Target, a GntR family transcriptional regulator from Kallipyga: MTKTKAVFETVQDQILEDLLSGVYQAGDPVPDRESLRMAFRTNTETIDRAIQGLEARGLICREGEGLAFTRDGDRMALAREDLVQGHFQDFLDRARKLGMDDGEIRRFVLNKGGFHDQARG

Starting design, an 89-residue minibinder: SSEEEAFRRLARRVKREFREEQERRRRERQEQGLPPQKLSPEEASEEVRAFLAERGLDDAYLASIKNPNVKRHFLTFAGMLVAEARAAQ

This is the structural model for those sequences.
């Protein structure tokens, strides 16, 4: 598995994170291409590829003559889970690179994770 | 919470206000017998810029943002408003 992402994949993930974190809401129109190009400091082709990727995954949908973020809550929930799992895998990869074995990682997460819904104080 | 969460709350409020303003403008034109307004990309961008500036979200605000994620969020949020202004029918 490669650890290097293409530029358009990085842009795609950032747009999805913005959607899932509530910067965009379900049904909002996708920002215009020029604004996306400026915000991500990239070229139009990269923006188009990122948008096409999200459209292919059903996270961006055609509405009339424009594009809008999906209103499909199940698809958004799956996308969120995939992103979080990806971040967790990155953590595991880095921890293993630093020499932690599975037992050390498990103990670290359980002891240092800061879970908000642990025992009532 | 984080600077990013604070921006998300601000953006939701501003988006709501923007939609209310767009609806008011649409109703006024309809009452005057005018056709729906079609905006060029440049016209939509200027209207959004003016709307944000009235709320203190102008060039000086943009320049003051030190968190790169918040700066990106502001720029894409402004772009979403531009797209919304152009999509209004």
């Amino acid at each position: 598995m490669t650890k290097t992402k293409a530029v358009f994949e990085t842009v795609q993930d950032q747009i999805l994170e913005d959607l899932l974190s509530g910067v965009y809401q379900a049904g909002d129109p996708v920002p215009d291409r020029e604004s996306l190009r400026m915000a991500f400091r990239t070229n139009t082709e990269t923006i188009d590829r990122a948008i096409q990727g999200l459209e292919a995954r059903g996270l961006i949908c055609r509405e009339g003559e424009g594009l809008a973020f999906t209103r499909d809550g199940d698809r958004m929930a799956l996308a969120r889970e995939d992103l979080v799992q990806g971040h967790f895998q990155d953590f595991l990869d880095r921890a293993r690179k630093l020499g932690m074995d599975d037992g050390e990682i498990r103990r670290f997460v359980l002891n240092k994770g800061g879970f908000h819904d642990q025992a009532r104080g | 919470s984080s600077e990013e969460e604070a921006f998300r709350r601000l953006a939701r409020r501003v988006k709501r206000e923007f939609r209310e303003e767009q609806e008011r403008r649409r109703r006024e034109r309809q009452e005057q017998g005018l056709p729906p307004q079609k905006l060029s990309p440049e016209e939509a961008s200027e209207e959004v810029r003016a709307f944000l500036a009235e709320r203190g979200l102008d060039d000086a605000y943009l320049a003051s943002i030190k968190n790169p994620n918040v700066k990106r969020h502001f720029l894409t949020f402004a772009g979403m408003l531009v797209a919304e202004a152009r999509a209004a029918q």

The site combined nonpolar target side chains (Val23, Tyr24, Pro29, Pro31, Ala39, Phe40) with the acidic Asp18, Asp28 and Asp32. Binder helix 4 lay across this surface, while helix 1 presented basic residues to the target segment from Ser21 to Asp28. All structures and outcomes were computed by comparing predicted complexes, and none was measured.

## Mutant 1: A78H

Binder Ala78, in helix 4, had no stable contact with the target. When A78H was introduced into the starting design, predicted binding improved, and the mutant became the current lead. The histidine only grazed target Ser35. Its longer, polar side chain may have extended the edge of the interface, although so light a contact did not fully explain the gain.

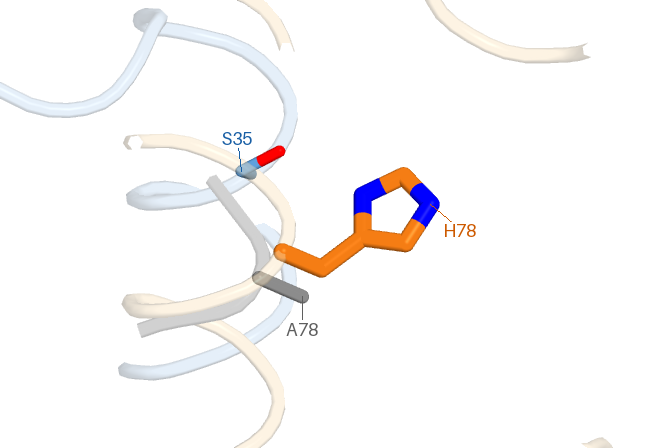
A78H beside target Ser35, with the old side chain in gray, the new one in orange and target residues in blue. Dashes in these pictures mark polar contacts in a single prediction; some don't hold up in repeat predictions, and the text doesn't count them.

## Mutant 2: R12F/L75A/M80F/E84K

In the current lead, Arg12 rested against target Gln25, Leu75 against target Ala39, and Met80 against target Asp28 and Pro29; Glu84 brushed the same proline. Together, the substitutions probably impaired binding severely, as no reliable complex was predicted. Lost packing at position 75 and a rigid ring in place of the flexible methionine were plausible causes.

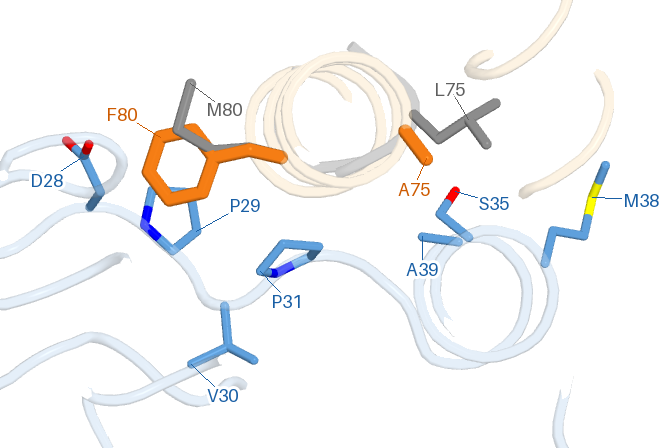
M80F and L75A, overlaid on the earlier design's pose, near target Asp28, Pro29 and Ala39.

## Mutant 3: R12H/K15E/T76H/M80L

Binder Arg12 and Lys15 both met target Gln25, and the lysine formed a salt bridge with target Asp28. Binder Thr76 hydrogen-bonded to target Tyr24, while Met80 covered target Asp28 and Pro29. This mutant was predicted to be strongly affinity-lowering and could not be placed with confidence. The charge reversal at position 15 may have turned attraction to the aspartate into repulsion.

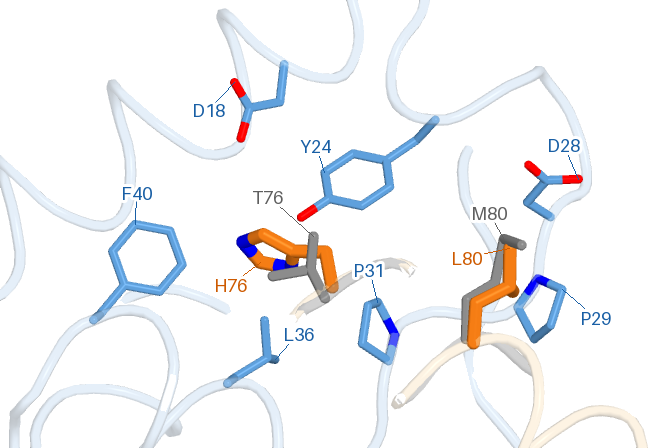
T76H and M80L, overlaid on the earlier design's pose, near target Tyr24, Asp28 and Pro29.

## Mutant 4: K15P/R19F/R72K/L75V

Binder Lys15 and Arg19 paired with target Asp28. Binder Arg72 bridged to target Asp18 and lay along target Gln14, Ala39 and Phe40, sharing the alanine with binder Leu75. When these substitutions entered the current lead, predicted binding declined sharply, leaving no dependable binding mode. Both salt bridges from helix 1 were removed, and proline may also have distorted that helix.

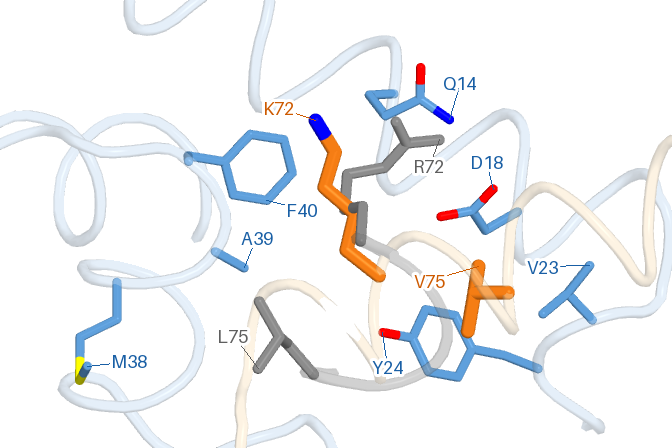
R72K and L75V with target Gln14, Asp18, Ala39 and Phe40.

## Mutant 5: R12Q/K15F/G79H/A83S

Binder Arg12 and Lys15 engaged target Gln25, the lysine also reaching target Asp28. In helix 4, Gly79 skimmed target Pro31, Asp32 and Ser35, and Ala83 sat against target Pro29. The combination probably weakened binding greatly, and its modelled placement was uncertain. Loss of the lysine's charge or added bulk at the glycine could have contributed.

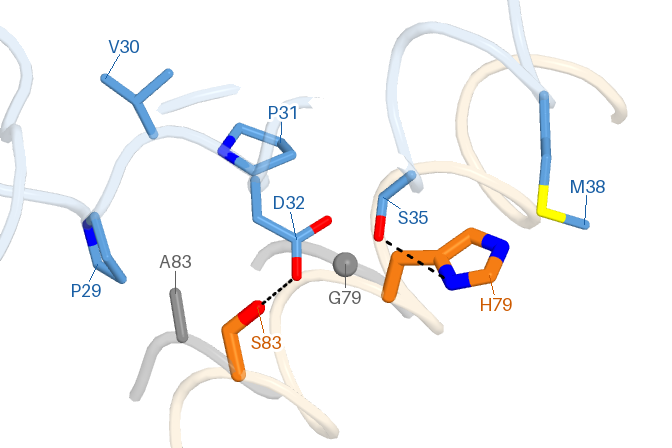
G79H and A83S with target Pro29, Pro31, Asp32 and Ser35.

## Mutant 6: L75H/H78F/G79A/A83L

Along binder helix 4, Leu75 met target Ala39, His78 and Gly79 lightly touched the region around target Ser35, and Ala83 met target Pro29. The prediction classed this mutant as strongly affinity-lowering and gave no trustworthy interface. Enlarging positions 79 and 83 together may have held the helix away from the target.

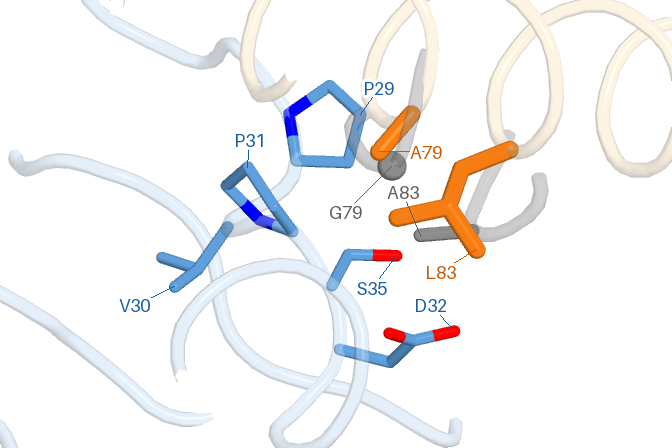
A83L and G79A with target Pro29, Pro31 and Asp32.

## Mutant 7: R8M/R72H/H73I/G79Y

Binder Arg8 and His73 leaned on target Val23, Arg72 paired with target Asp18, and Gly79 lay near target Pro31, Asp32 and Ser35. When all four were replaced, predicted binding fell steeply. No convincing complex emerged, perhaps because histidine lacks the reach and dependable charge of arginine, or because tyrosine needed more room than position 79 offered.

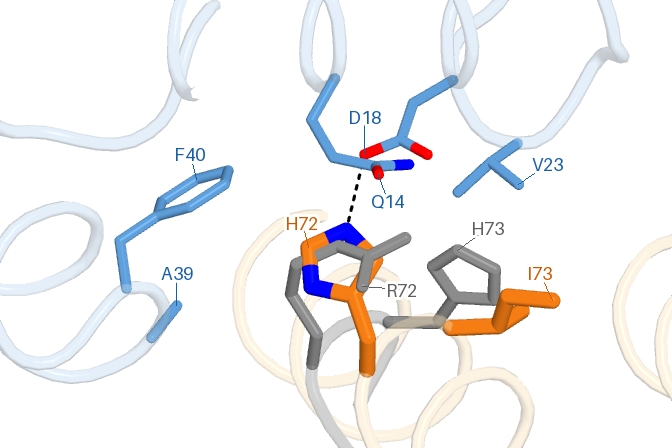
R72H and H73I with target Gln14, Asp18, Val23 and Phe40.

## Mutant 8: L75F

Binder Leu75, in helix 4, packed against target Ala39. On its own, L75F probably impaired binding, according to the prediction. The phenylalanine kept that contact and also reached target Met38, so the contacts did not explain the decline. A broad, rigid ring may simply have fitted the target helix less well than leucine.

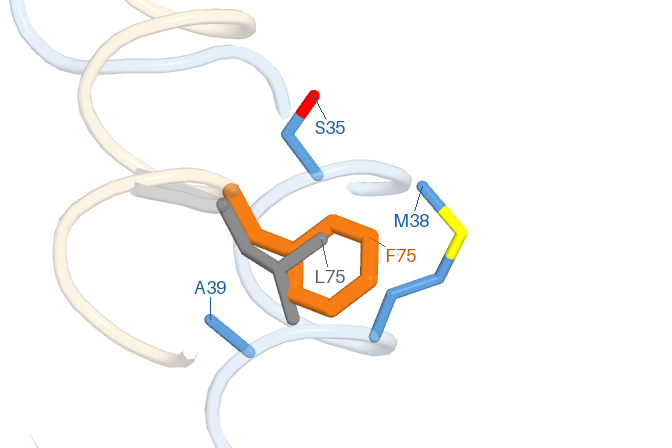
L75F with target Ser35, Met38 and Ala39.

## Mutant 9: R19K/H73W/G79H/E84K

Binder Arg19 paired with target Asp28 and His73 touched target Val23, while Gly79 and Glu84 made glancing contacts between target Pro29 and Ser35. The mutant was computed to be strongly affinity-lowering. Its Trp73 kept the valine contact and hydrogen-bonded to target Asp18, and its His79 pressed on target Ser35. Binder Lys84 bridged to target Asp28, but Lys19 lost its hold. The new contacts apparently failed to offset either that loss or the added bulk on helix 4.

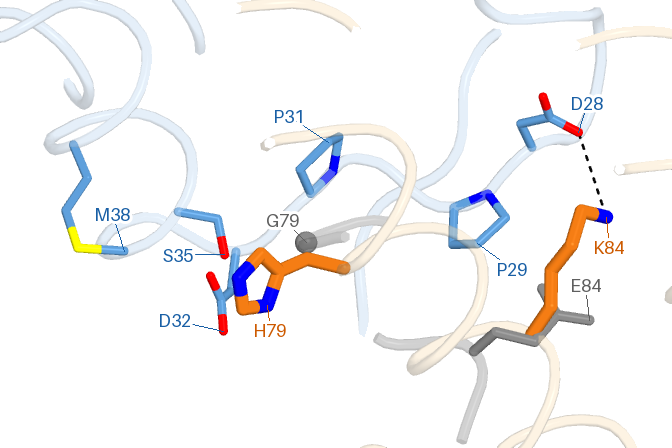
G79H and E84K with target Asp28, Pro29 and Ser35.

## Mutant 10: K15N/H73Y/T76D/E84V

Binder Lys15 bound target Gln25 and Asp28, His73 and Thr76 met target Val23 and Tyr24 respectively, and Glu84 grazed target Pro29. When these substitutions were made in the current lead, predicted binding dropped markedly, and the binder's position was unresolved. Removing a positive charge and placing a carboxylate in largely nonpolar surroundings were both likely liabilities at this acid-rimmed site.

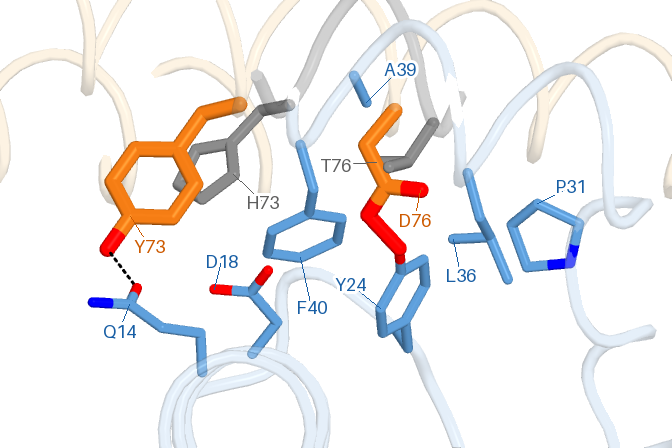
T76D and H73Y with target Asp18, Tyr24, Leu36 and Phe40.

## Mutant 11: R8T/R72F/H73N/M80F

Binder Arg8 and His73 contacted target Val23, Arg72 spanned target Gln14, Asp18, Ala39 and Phe40, and Met80 lay over target Asp28 and Pro29. This set probably impaired binding severely, yielding no credible modelled complex. Phenylalanine at position 72 could not replace the arginine's salt bridge, which may have accounted for part of the loss.

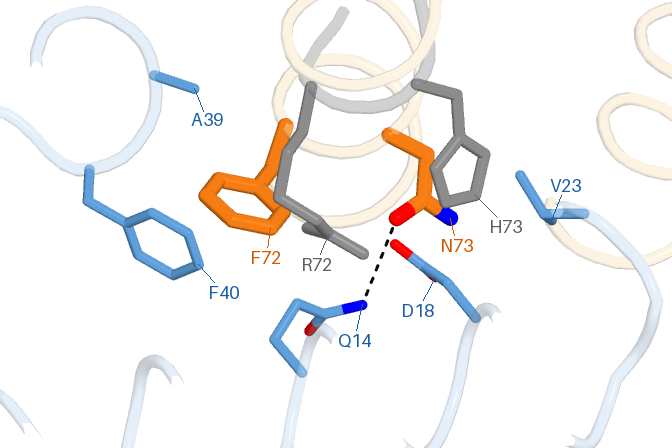
R72F and H73N with target Asp18, Val23, Ala39 and Phe40.

## Mutant 12: R12V/H73N/T76I/M80L

Binder Arg12 touched target Gln25, His73 touched target Val23, Thr76 hydrogen-bonded to target Tyr24, and Met80 covered target Asp28 and Pro29. The mutant was predicted to lower affinity greatly. Its Val12 and Asn73 only brushed target Gly22 and Asp18, respectively. Binder Ile76 packed against target Tyr24, Ala39 and Phe40 without the hydrogen bond, and Leu80 traded target Pro29 for Tyr24. Binder Glu84 also came close to target Asp28, so charge repulsion may have compounded the altered packing.

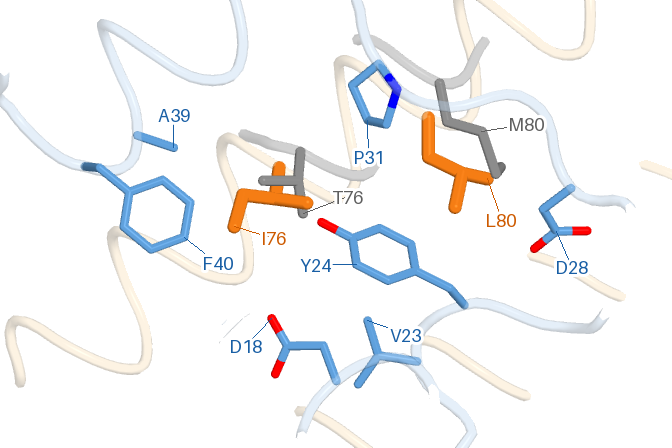
T76I and M80L with target Tyr24, Asp28, Ala39 and Phe40.

## Mutant 13: P41D/H78Q/M80R/L81F

Binder Pro41 (helix 2) and Leu81 (helix 4) had no persistent target contact, whereas His78 grazed target Ser35 and Met80 rested on target Asp28 and Pro29. When the four were substituted, predicted binding declined sharply, with no well-defined complex. Arginine may have suited the proline surface poorly, and the changes outside the interface could have disturbed the binder's own fold.

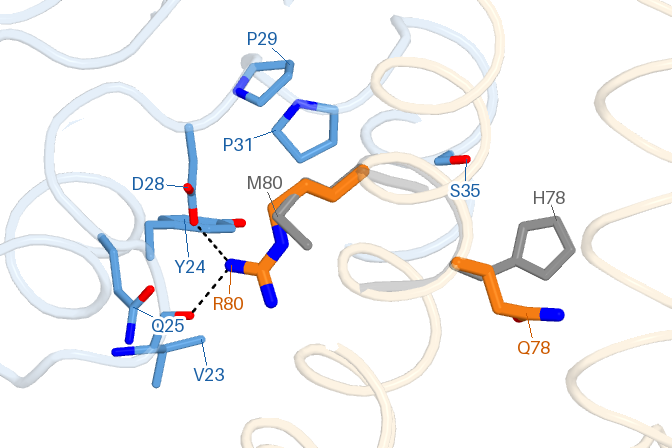
M80R and H78Q with target Tyr24, Asp28, Pro29 and Ser35.

## Mutant 14: S45R/K71R/H73Q/T76A

Binder Ser45 (helix 2) and Lys71 (helix 4) lacked stable target contacts; His73 lay against target Val23, and Thr76 hydrogen-bonded to target Tyr24. By prediction, S45R/K71R/H73Q/T76A probably improved binding, and all four substitutions joined A78H in the current lead.

Binder Arg45 formed a salt bridge with target Asp32, and Gln73 hydrogen-bonded to target Asp18. Binder Ala76 gave up the threonine's hydrogen bond and lightly touched target Tyr24, Pro31, Leu36 and Ala39. Binder Arg8, Lys15 and Met80 gained packing against target Ser21, Asp28 and Tyr24, respectively. New polar pairs and a closer fit may have outweighed the proximity of binder Arg71 to the like-charged target Arg41, but no single substitution could be credited.

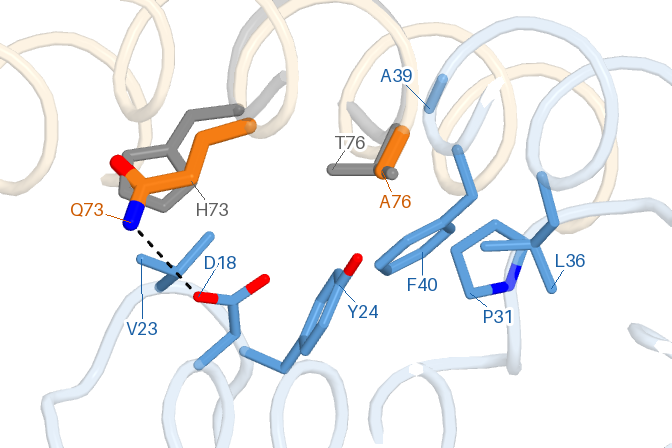
T76A and H73Q with target Asp18, Tyr24, Pro31, Leu36 and Ala39.

## Mutant 15: L75F

In the current lead, Leu75 still packed against target Ala39. Here L75F was predicted to be strongly affinity-lowering. The ring again contacted target Met38 and Ala39, and binder Ala76 settled against target Tyr24. These contacts offered no clear cause, but a loss in both backgrounds suggested that leucine's shape mattered more than extra contact.

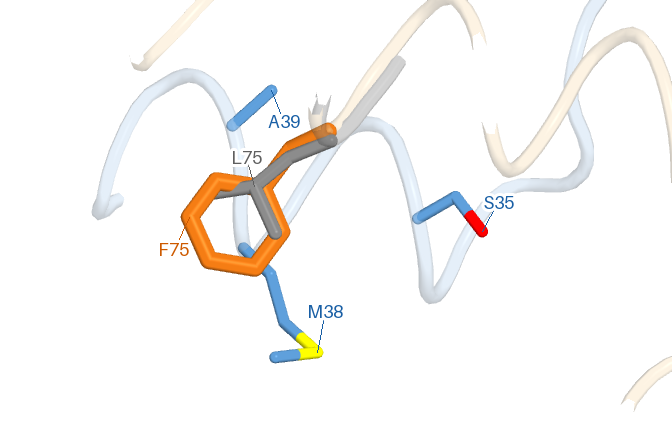
L75F beside target Ser35, Met38 and Ala39.

## Mutant 16: R45L/L75R/A76Q/V82L

Binder Arg45 paired with target Asp32, which binder Val82 also brushed; Leu75 met target Ala39, and Ala76 sat lightly among target Tyr24, Pro31, Leu36 and Ala39. The substitutions probably weakened binding greatly, and no reliable arrangement was predicted. Likely reasons were the missing salt bridge and the long polar side chains directed at a nonpolar patch.

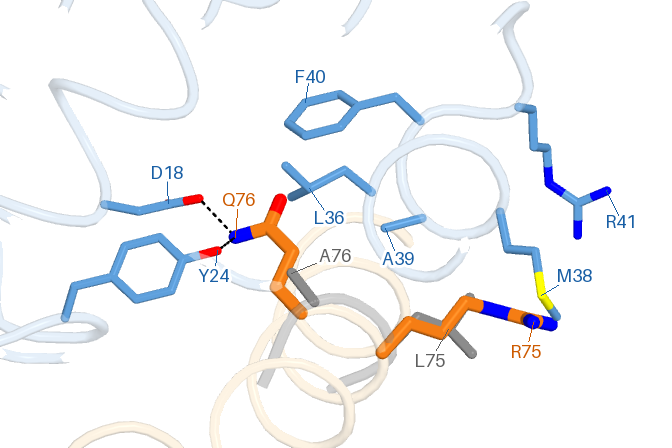
A76Q and L75R with target Tyr24, Leu36, Ala39 and Arg41.

## Mutant 17: R8Y/R45I/Q73G/A83Y

Binder Arg8 hydrogen-bonded to the backbone of target Ser21, Arg45 and Gln73 engaged target Asp32 and Asp18 respectively, and Ala83 lay on target Pro29. The prediction marked this mutant as strongly affinity-lowering and left its orientation undetermined. The replacements removed the groups behind those polar interactions, and tyrosine at position 83 may have crowded the proline.

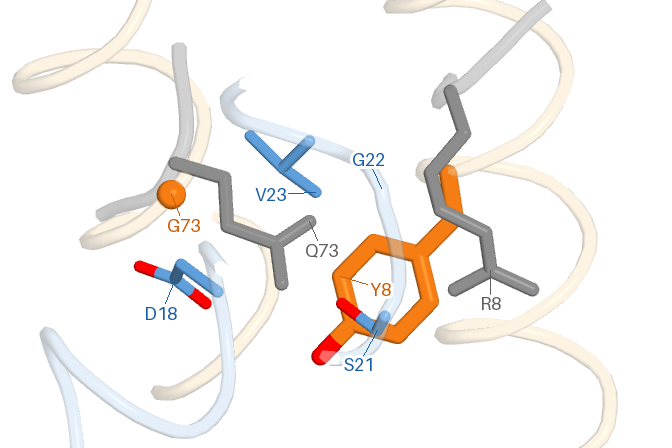
R8Y and Q73G with target Asp18, Ser21, Gly22 and Val23.

## Final design

Mutant 14 was the best design overall. It carried S45R/K71R/H73Q/T76A/A78H, had a confidently modelled interface, and was predicted to bind far better than the starting design.

Final sequence: SSEEEAFRRLARRVKREFREEQERRRRERQEQGLPPQKLSPEEAREEVRAFLAERGLDDAYLASIKNPNVRRQFLAFHGMLVAEARAAQ

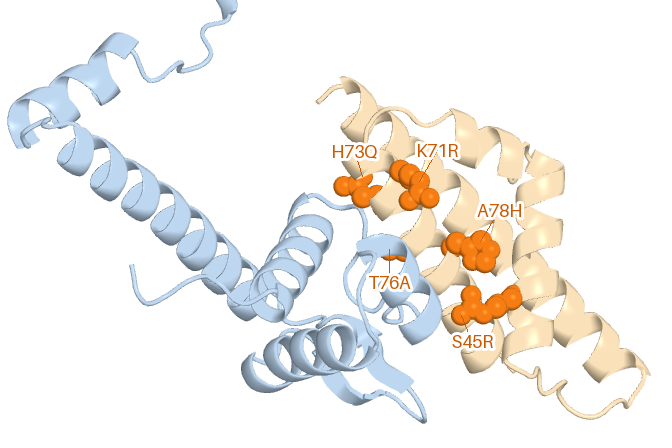
The whole final complex, with the target in pale blue, the binder in pale orange and side chains that differ from the start as orange spheres.

## What the predictions favored

The predictions favored a binder that met the target's aspartates with long basic or hydrogen-bonding side chains: Lys15 and Arg19 for target Asp28, Arg45 for target Asp32, and Arg72 and Gln73 for target Asp18. Binder Arg8 and Arg12 added contacts between target Ser21 and Gln25.

On binder helix 4, they favored leucine at 75 against target Ala39, flexible methionine at 80 over target Tyr24, Asp28 and Pro29, and small residues at 76, 79 and 83, which probably let the helix lie close. Histidine was preferred to alanine at 78.

The changes to avoid, on these predictions, were phenylalanine at 75, bulk at the small positions, acidic residues at 15 or 76, and removal of the basic partners of the aspartates. Only A78H and L75F were examined alone, so the other preferences were inferred from combined substitutions and modelled contacts.